The starting design is a 120-residue nanobody that lies against a largely helical face of its target, a flagellar biosynthesis/type III secretory pathway chaperone from Eubacteriales. All structures and binding effects here are computed rather than measured, and may be mistaken.

Target sequence: MNPELKLVIFEEKKLLQDLLELLEKQYEAVVNKELMTLEKLTETIENAGKNLAAIEIKRRSLVKEEKFSEIIASSEDDHVKEVYEEIKSLLHNLELQKNTNDTIIKQNLFFTNKMINVIKPSKSAGTYNSYGKTR

Starting nanobody: QVQLVESGGGLVQAGGSLRLSCAASGFNMILAMLAWFRRAPGKEREFVAYIYWAAGTTEYTDSVKGRFTISRDHAKNTVSLQMNSLRPEDTAVYYCAKDSPLDDGEYDYWGQGTRVTVSA

Computed backbone of the complex, before any changes:
């Protein structure tokens, strides 16, 4: 296996672990209504996503036309295979945590929109305020 | 459950424009790469463009560069394809697709497609 690809796999695992921790912190900040913390986490999560995209682009350049899963299956390095399984588990857990966070954010968005409407009521009761794009 | 729903297809004359939209749900958008493919009558499905959701990095097939623009809207969870200077050879069913997270270049979810017809 290409040594550079091994480094990319290990770095990808670390970045996924970091993102999962950020999503767990986001959940707690939403539940506890810690608005300053949520604001900082939003930026940090966006940067984590950009870093993950960069590592995936690098992995694609190293894998080229082969299947990544087949490269792993043919590897004689058991440590690389273990990390690959951990990456799959992290991706699953990230999906679960993101879905949980989306649900709790949606619930708290109703509260936030209620406060905004008290301060800046709609210009037209039937027209759209129905908005902003607060949805 | 992953869902990808395309819209915005239709009939347009050559030189015209259309904007396709793909509404995405049921997966972690932070890690997603989303793509547009098209299938012309009697031909195989071909890559048109992709976008990485988080980074905004894009790529296009050569035949659409300068005419098509792929973009994303974080608030609506949508990916769009703005198609300008349309040609009859752009006539196809256009599909939104989501990448496989670990098998690069493979797509594990596909929409049902939206039809674009460009008349001469």
């Amino acid at each position: 296996m290409n040594p550079e690809l091994k480094l990319v796999i290990f770095e990808e695992k670390k970045l996924l672990q970091d993102l999962l921790e950020l999503l767990e912190k986001q959940y707690e900040a939403v539940v506890n209504k810690e608005l300053m913390t949520l604001e900082k986490l939003t930026e940090t999560i966006e940067n984590a996503g950009k870093n993950l995209a960069a590592i995936e682009i690098k992995r694609r350049s190293l894998v080229k036309e082969e299947k990544f899963s087949e490269i792993i299956a043919s590897s004689e390095d058991d440590h690389v295979k273990e990390v690959y399984e951990e990456i799959k588990s992290l991706l699953h857990n990230l999906e679960l945590q993101k879905n949980t966070n989306d649900t709790i954010i949606k619930q708290n968005l109703f509260f936030t929109n209620k406060m905004i409407n008290v301060i800046k009521p709609s210009k037209s009761a039937g027209t759209y305020n129905s908005y902003g794009k607060t949805r | 459950q992953v869902q990808l729903v395309e819209s915005g297809g239709g009939l347009v004359q050559a030189g015209g424009s259309l904007r396709l939209s793909c509404a995405a749900s049921g997966f972690n958008m932070i890690l997603a790469m989303l793509a547009w493919f098209r299938r012309a009558p009697g031909k195989e499905r071909e890559f048109v463009a992709y976008i990485y959701w988080a980074a905004g990095t894009t790529e296009y097939t050569d035949s659409v560069k300068g005419r098509f623009t792929i973009s994303r809207d974080h608030a609506k969870n949508t990916v769009s394809l703005q198609m300008n200077s349309l040609r009859p050879e752009d006539t196809a069913v256009y599909y939104c697709a989501k990448d496989s997270p670990l098998d690069d270049g493979e797509y594990d979810y596909w929409g049902q497609g939206t039809r674009v017809t460009v008349s001469a």

Numbering is sequential along each chain and follows no antibody scheme. In the binder's first loop, CDR1, Asn28 rests against the target's Lys98, and Leu31 sits among its Leu16, Leu19 and Leu52. From CDR2, Tyr52, Ala54 and Thr57 cover the target helix bearing Gly49, Ala53 and Ile57. In CDR3, Leu102 enters a pocket formed by the target's Phe68, Tyr84, Ile87, Lys88 and Leu91, while the binder's Asp103, Asp104 and Glu106 make polar contacts with the target's Ser69, Arg59 and Lys67, respectively. Each mutant is compared with the parent sequence, meaning the best design so far.

## Mutant 1: D104F

I'd call D104F a predicted loser for binding the target. The binder's Asp104 forms a salt bridge with the target's Arg59 and leans against its Arg60, whereas the mutant cannot be placed reliably. A bulky aromatic ring may suit this charged spot poorly. The parent sequence stands.

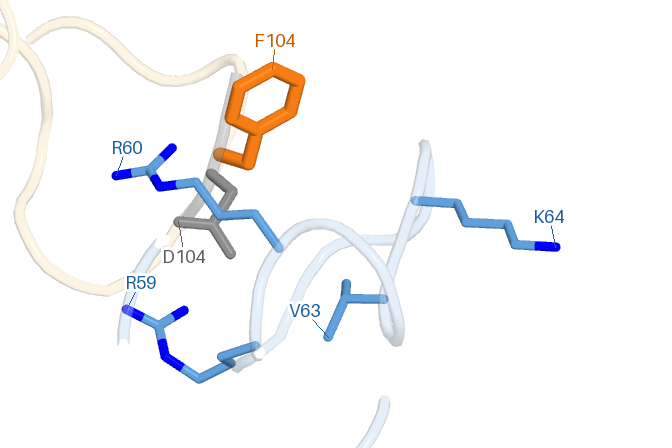
D104F beside the target's Arg59 and Arg60, with the old side chain in gray, the new in orange and target residues in blue. Dashes in these pictures mark polar contacts in a single prediction; the discussion ignores those that don't recur across predictions.

## Mutant 2: L31V, D103Y, E106R

Against the parent sequence, the combination of L31V, D103Y and E106R is predicted to lose heavily on binding. No dependable pose emerges, and the mutant is dropped. Valine may fall short of the target's leucine patch, tyrosine may disrupt the hydrogen bonds to its Ser69, and arginine may repel its Lys67. These possibilities cannot be separated.

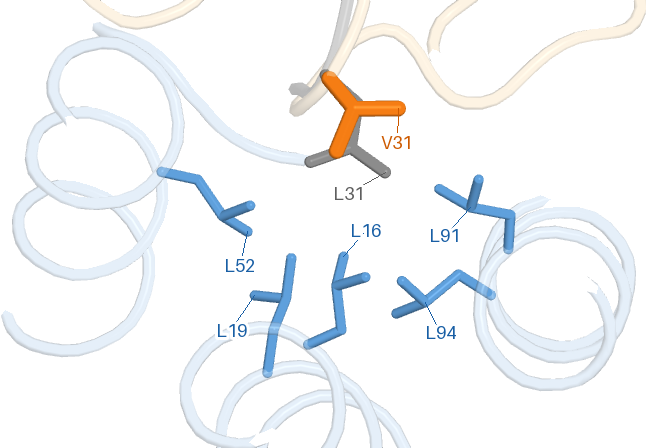
L31V among the target's Leu16, Leu19 and Leu52.

## Mutant 3: N28L

Next to the parent sequence, the N28L variant is predicted to bind the target far better. The binder's Leu28 keeps the contact with the target's Lys98 and adds a backbone hydrogen bond to its Glu95. Elsewhere, the binder's Ile30 now meets the target's Leu19, and binder Asp103 hydrogen-bonds to the backbone of target Phe68. Leucine plausibly suits the hydrocarbon stem of lysine and helps seat the whole loop. This mutant becomes the parent sequence.

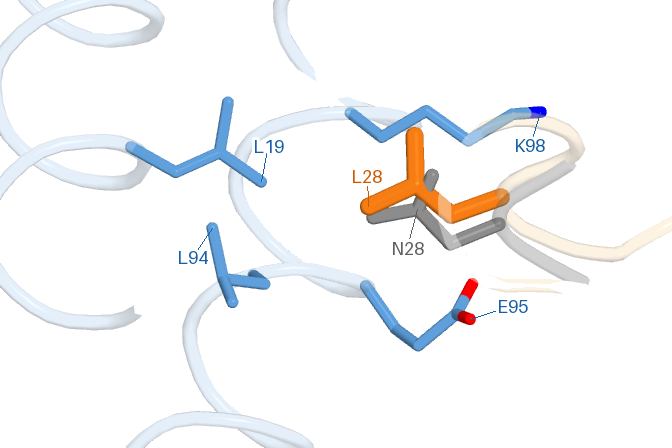
N28L near the target's Glu95 and Lys98.

## Mutant 4: M33Q

With M33Q, the binder is expected to bind the target about as before. Its Met33 only grazes the target's Arg60, while Gln33 hydrogen-bonds to target Glu56. Binder Tyr50 also gains a hydrogen bond to Arg60, and binder Asp99 no longer lies near the like charge of Glu56. The new bonds may merely replace bonds to water. The mutation is not adopted here.

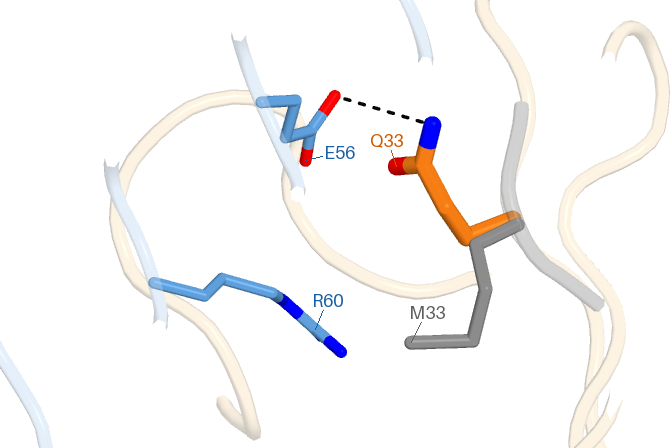
M33Q with the target's Glu56 and Arg60.

## Mutant 5: G105H

For G105H, the model expects binding to hold. The binder's Gly105 scarcely reaches the target's Arg60, whereas histidine lies against it and hydrogen-bonds to the backbone of target Lys64. The added contacts bring no evident gain, and the parent sequence keeps glycine.

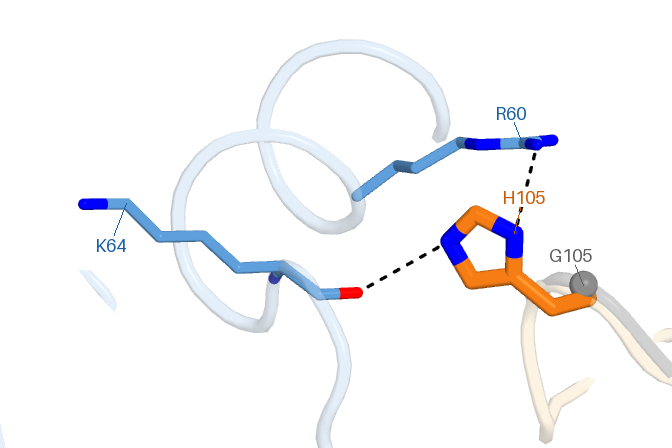
G105H with the target's Arg60 and Lys64.

## Mutant 6: T57I

I'd call T57I neutral for predicted binding to the target. Both threonine and isoleucine at binder position 57 rest against the target's Ile57, so the more hydrophobic side chain finds no new partner. The salt bridge from binder Glu106 to target Lys67 disappears without an apparent net cost. The parent sequence is unchanged.

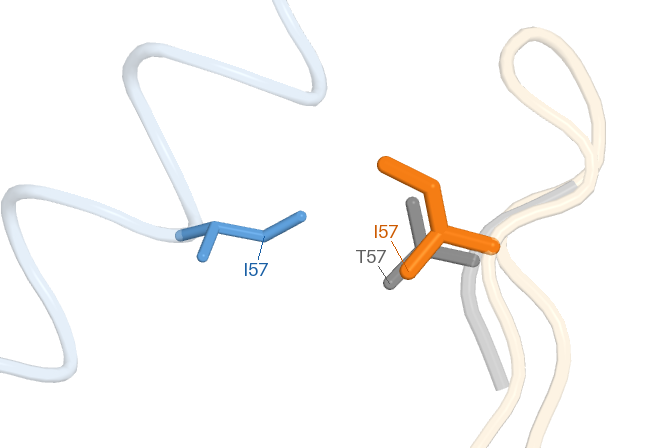
The binder's T57I opposite the target's Ile57.

## Mutant 7: M33Y, A54E, G105W

Against the parent sequence, the mutant carrying M33Y, A54E and G105W is expected to lose on binding by a wide margin. Both new aromatic rings lie against the target's Arg60, which also gains a salt bridge from binder Asp99, and the glutamate reaches target Ala53 as well as Gly49. However, binder Leu31 loses target Leu19, and binder Thr57 loses target Ile57. The larger side chains may together prop the binder away from these hydrophobic partners. None is kept.

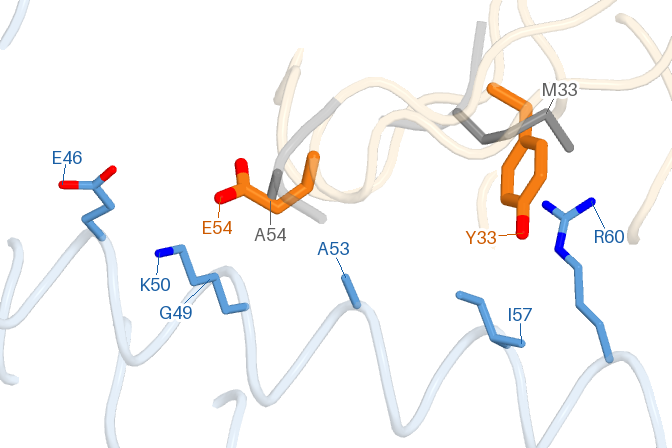
A54E and M33Y along the target helix bearing Gly49, Ala53 and Arg60.

## Mutant 8: I30V, M33D, L102W

Next to the parent sequence, the variant with I30V, M33D and L102W binds the target far worse in the prediction. The pose shifts. Binder Val30 meets the target's Leu52 and Ala53 instead of Leu19, and binder Asp33 forms a salt bridge with its Arg60. The tryptophan contacts much of the pocket and hydrogen-bonds to target Glu12 and Glu56, but CDR2 gives up contacts with target Gly49 and Ile57. The large ring may fit only by displacing the binder, although no single cause is isolated. The parent sequence stays.

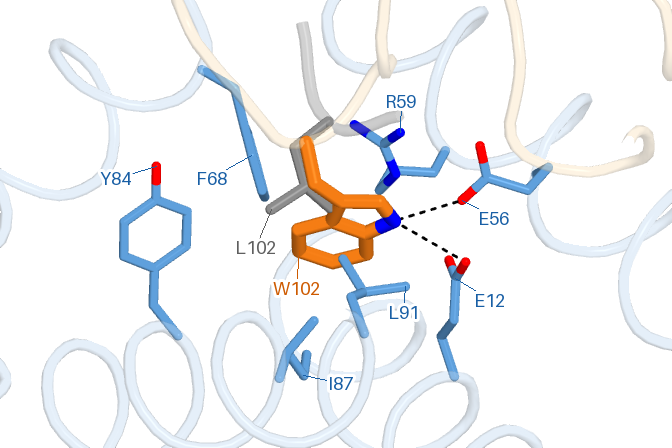
L102W with the target's Glu12, Glu56, Phe68 and Tyr84.

## Mutant 9: L28N, Y52D, L102W

Given L28N, Y52D and L102W, the binder is predicted to bind the target much less readily. It has no trustworthy pose and is set aside. L28N undoes the earlier gain, Y52D puts a charge where a ring covers the target's Ala53 and Ile57, and tryptophan may again crowd the pocket. Any of these could contribute.

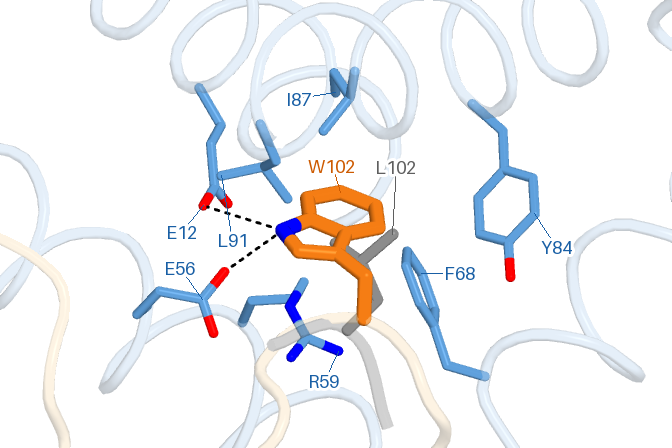
L102W with the target's Phe68, Tyr84, Ile87 and Leu91.

## Mutant 10: P101T

For P101T, the model expects binding to fall. Threonine preserves the backbone hydrogen bond to the target's Arg59 and adds contact with its Leu91. Binder Asp99 even trades its proximity to target Glu56 for a salt bridge with target Arg60. The contacts do not explain the loss; perhaps proline's rigidity holds CDR3 in shape. Proline is retained.

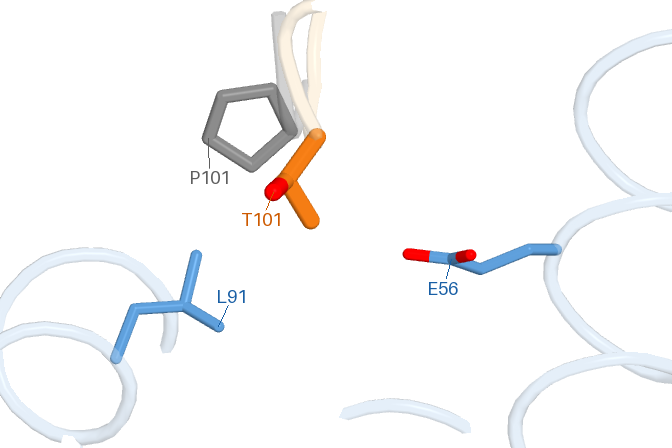
P101T with the target's Glu56 and Leu91.

## Mutant 11: I30N, D104P, E106D

I'd call I30N, D104P and E106D together a heavy loser for predicted binding. Binder Asn30 leaves the target's Leu19, and binder Pro104 stays against target Arg60 but cannot form the salt bridge with its Arg59. Binder Asp106 still pairs with target Lys67. In CDR2, Tyr52 gains contact with Arg60 while Ala54 and Thr57 lose their partners. Reduced nonpolar contact is a plausible cause, and the mutant is discarded.

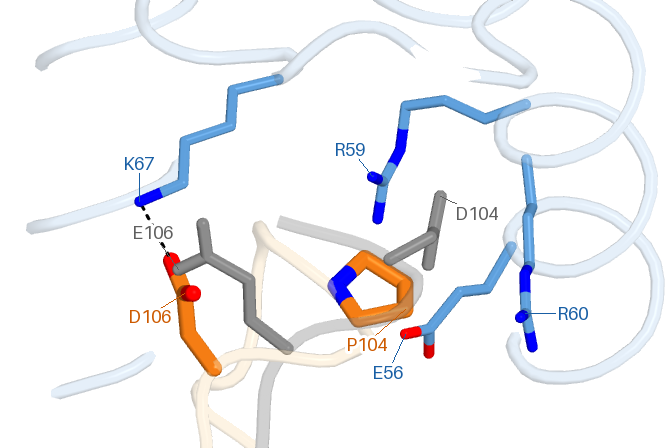
D104P and E106D near the target's Arg59, Arg60 and Lys67.

## Mutant 12: I30N

Against the parent sequence, I30N alone is predicted to lose badly on binding. The binder's Ile30 presses against the target's Leu19, whereas asparagine merely brushes its Ile45, Glu46 and Gly49. With no other contact changing, this position appears to need a hydrophobic side chain, and I30N could by itself account for the previous loss. Isoleucine stays.

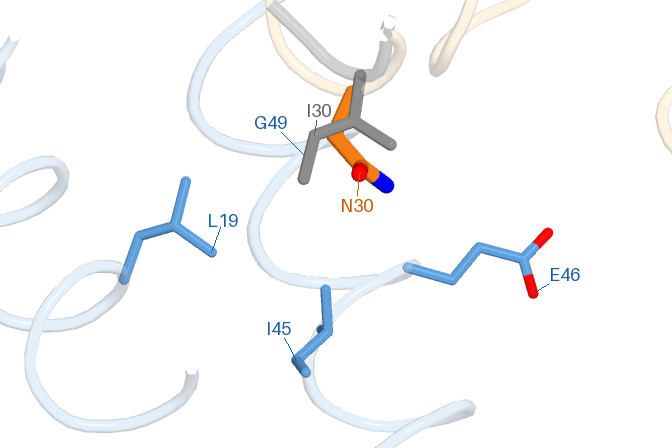
I30N with the target's Leu19, Ile45, Glu46 and Gly49.

## Mutant 13: F27H, L102G, E106Q

Next to the parent sequence, the variant with F27H, L102G and E106Q is computed to bind far worse. Its placement is uncertain, and it is not kept. The binder's Phe27 only skims the target's Glu95 and Lys98, and glutamine lacks the charge that pairs with target Lys67. Glycine would leave the hydrophobic pocket empty, which seems the likeliest cause but is not tested alone.

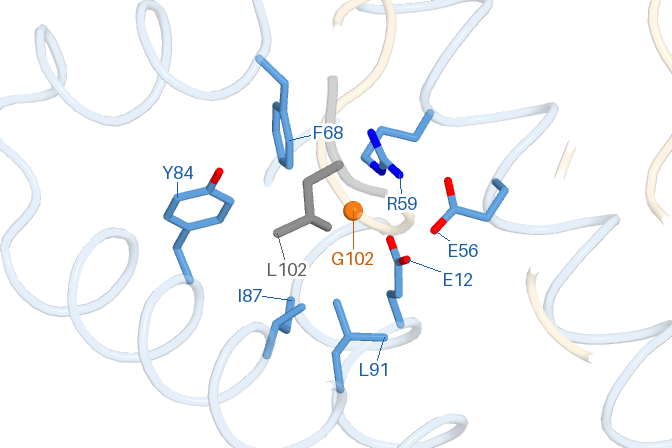
L102G with the target's Phe68, Tyr84, Ile87 and Leu91.

## Mutant 14: L28N, A55I, E106D

Carrying L28N, A55I and E106D, the binder is expected to bind the target far less readily. No reliable complex is available to interpret. Binder Ala55 makes only glancing contact with the target's Lys50 and Ala53, and E106D preserves the charge facing its Lys67. Suspicion falls mainly on L28N, since the opposite mutation alone gives a large predicted gain. The parent sequence remains.

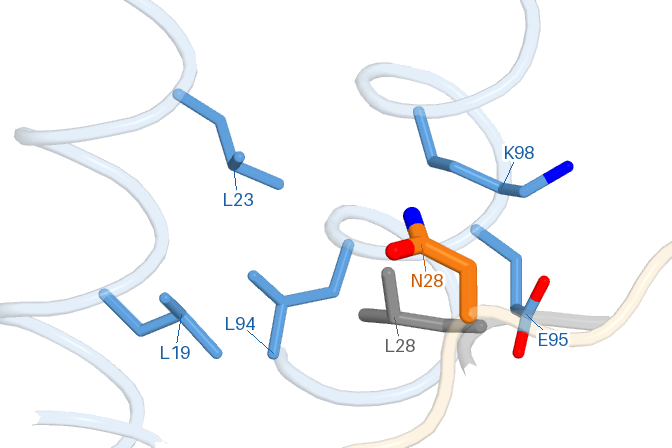
L28N, with the mutant laid onto the parent's pose, near the target's Glu95 and Lys98.

## Mutant 15: L102I

For L102I, the model expects binding to fall. Isoleucine still touches the target's Tyr84, Lys88 and Leu91, but loses its Phe68 and Ile87 and the backbone hydrogen bond to its Arg59. Binder Asp103 also lets go of the target backbone at Phe68 and Ser69, although binder Tyr52 gains a hydrogen bond to target Arg60. The two side chains are isomers, so the pocket appears to select for shape, with branching near the backbone fitting less well. Leucine is retained.

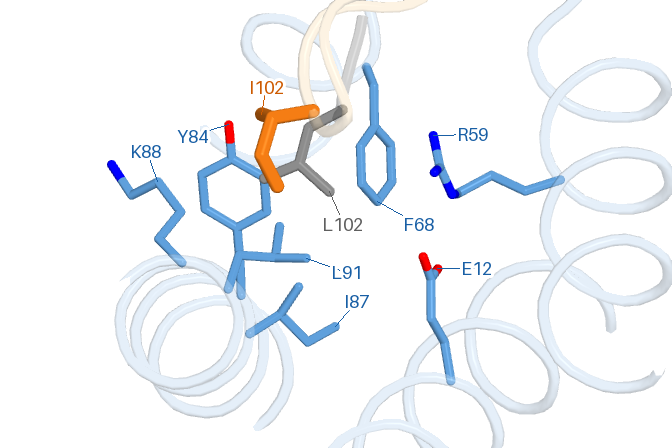
L102I with the target's Phe68, Tyr84, Ile87, Lys88 and Leu91.

## Mutant 16: M33Q, A55I, D104P

I'd call the combination of M33Q, A55I and D104P a predicted winner for binding the target. Binder Ile55 lies against the target's Lys50 and Ala53, which alanine hardly reaches. Binder Gln33 only grazes target Glu56, and binder Pro104 keeps contact with target Arg60 while giving up the salt bridge to its Arg59. Elsewhere in the binder, Ile30 reaches target Ile45, Tyr52 hydrogen-bonds to Arg60, and Asp99 escapes the like charge of Glu56.

Wider nonpolar contact and a stiffer CDR3 may both help. M33Q is neutral alone and the other mutations are never isolated, so the credit belongs to the set. The Arg59 salt bridge is dispensable here, which suggests that D104F suffers from more than lost charge. This mutant becomes the parent sequence.

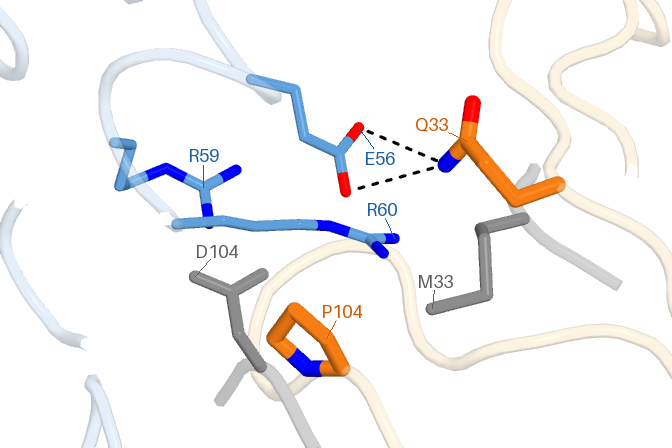
D104P and M33Q near the target's Glu56, Arg59 and Arg60.

## Mutant 17: L31N, A54T, D103N

Against the new parent sequence, the set L31N, A54T and D103N is predicted to lose sharply on binding. It yields no convincing pose and is rejected. Asparagine at binder position 31 would bring a polar group into the target's leucine patch, threonine may crowd its Gly49, and D103N may weaken the hydrogen bonds to its Phe68 and Ser69. Their individual shares are unknown.

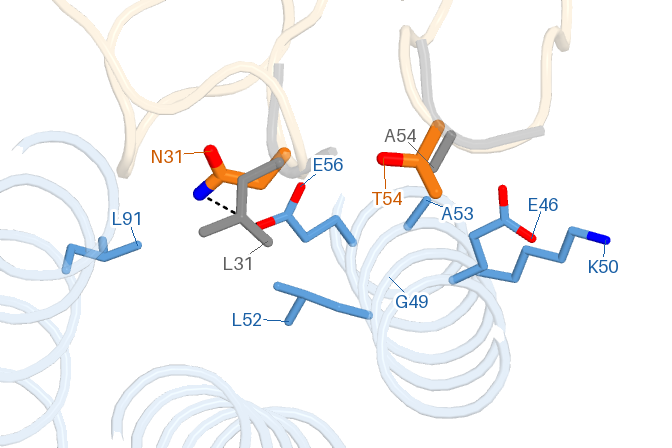
L31N and A54T near the target's Gly49, Leu52 and Ala53.

## Mutant 18: Y50W

Next to the parent sequence, the Y50W variant is predicted to bind the target far worse. The binder's Tyr50 both lies against and hydrogen-bonds to the target's Arg60, which tryptophan hardly contacts. Binder Gln33 picks up a bond to that arginine, binder Tyr52 switches from it to target Glu56 and Ala53, and binder Ile30 loses target Ile45. Tyrosine's ring and hydroxyl seem to provide a fit that this rearrangement cannot replace. The parent sequence stands.

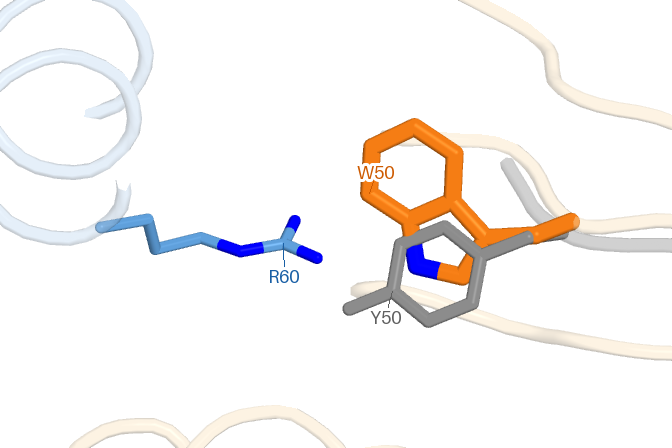
Y50W beside the target's Arg60.

## The resulting design

The best design overall is mutant 16, which carries N28L, M33Q, A55I and D104P. Its interface is modelled with confidence, and it is predicted to bind far better than the start.

Final sequence: QVQLVESGGGLVQAGGSLRLSCAASGFLMILAQLAWFRRAPGKEREFVAYIYWAIGTTEYTDSVKGRFTISRDHAKNTVSLQMNSLRPEDTAVYYCAKDSPLDPGEYDYWGQGTRVTVSA

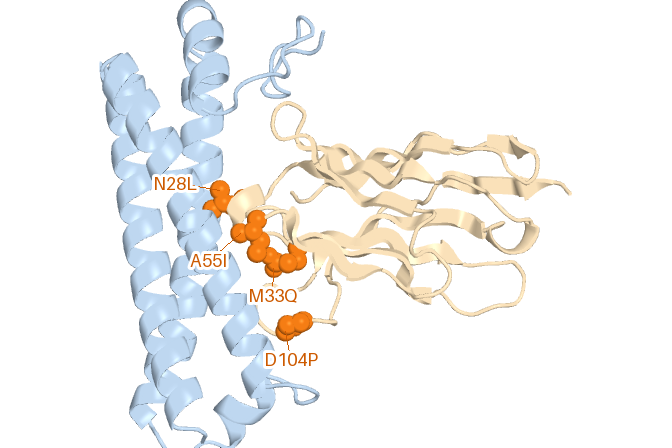
The whole final complex, with the target in pale blue, the binder in pale orange and the side chains that differ from the start as orange spheres.

The predictions favor a binder with hydrophobic anchors in both CDR1 and CDR3. In CDR1, this means leucine at 28 against the target's Lys98, isoleucine at 30 against its Leu19 and Ile45, and probably leucine at 31 in its leucine patch. In CDR3, it means leucine at 102 in the pocket around target Phe68 and Tyr84, preceded by proline at 101. Binder Asp103 and Glu106 supply polar contacts to the target's Lys67 to Ser69, though neither is varied alone.

Between these anchors, the predictions favor tyrosine at binder position 50 against the target's Arg60. Isoleucine at 55, proline at 104 and glutamine at 33 are favored as a group, while isoleucine at 57 and histidine at 105 are merely tolerated. The changes to avoid are asparagine in the hydrophobic CDR1 positions, a different size or branching at 102, tryptophan at 50 and phenylalanine at 104. Extra hydrogen bonds and salt bridges do not reliably raise predicted binding, and are a poor trade for close-fitting nonpolar contact.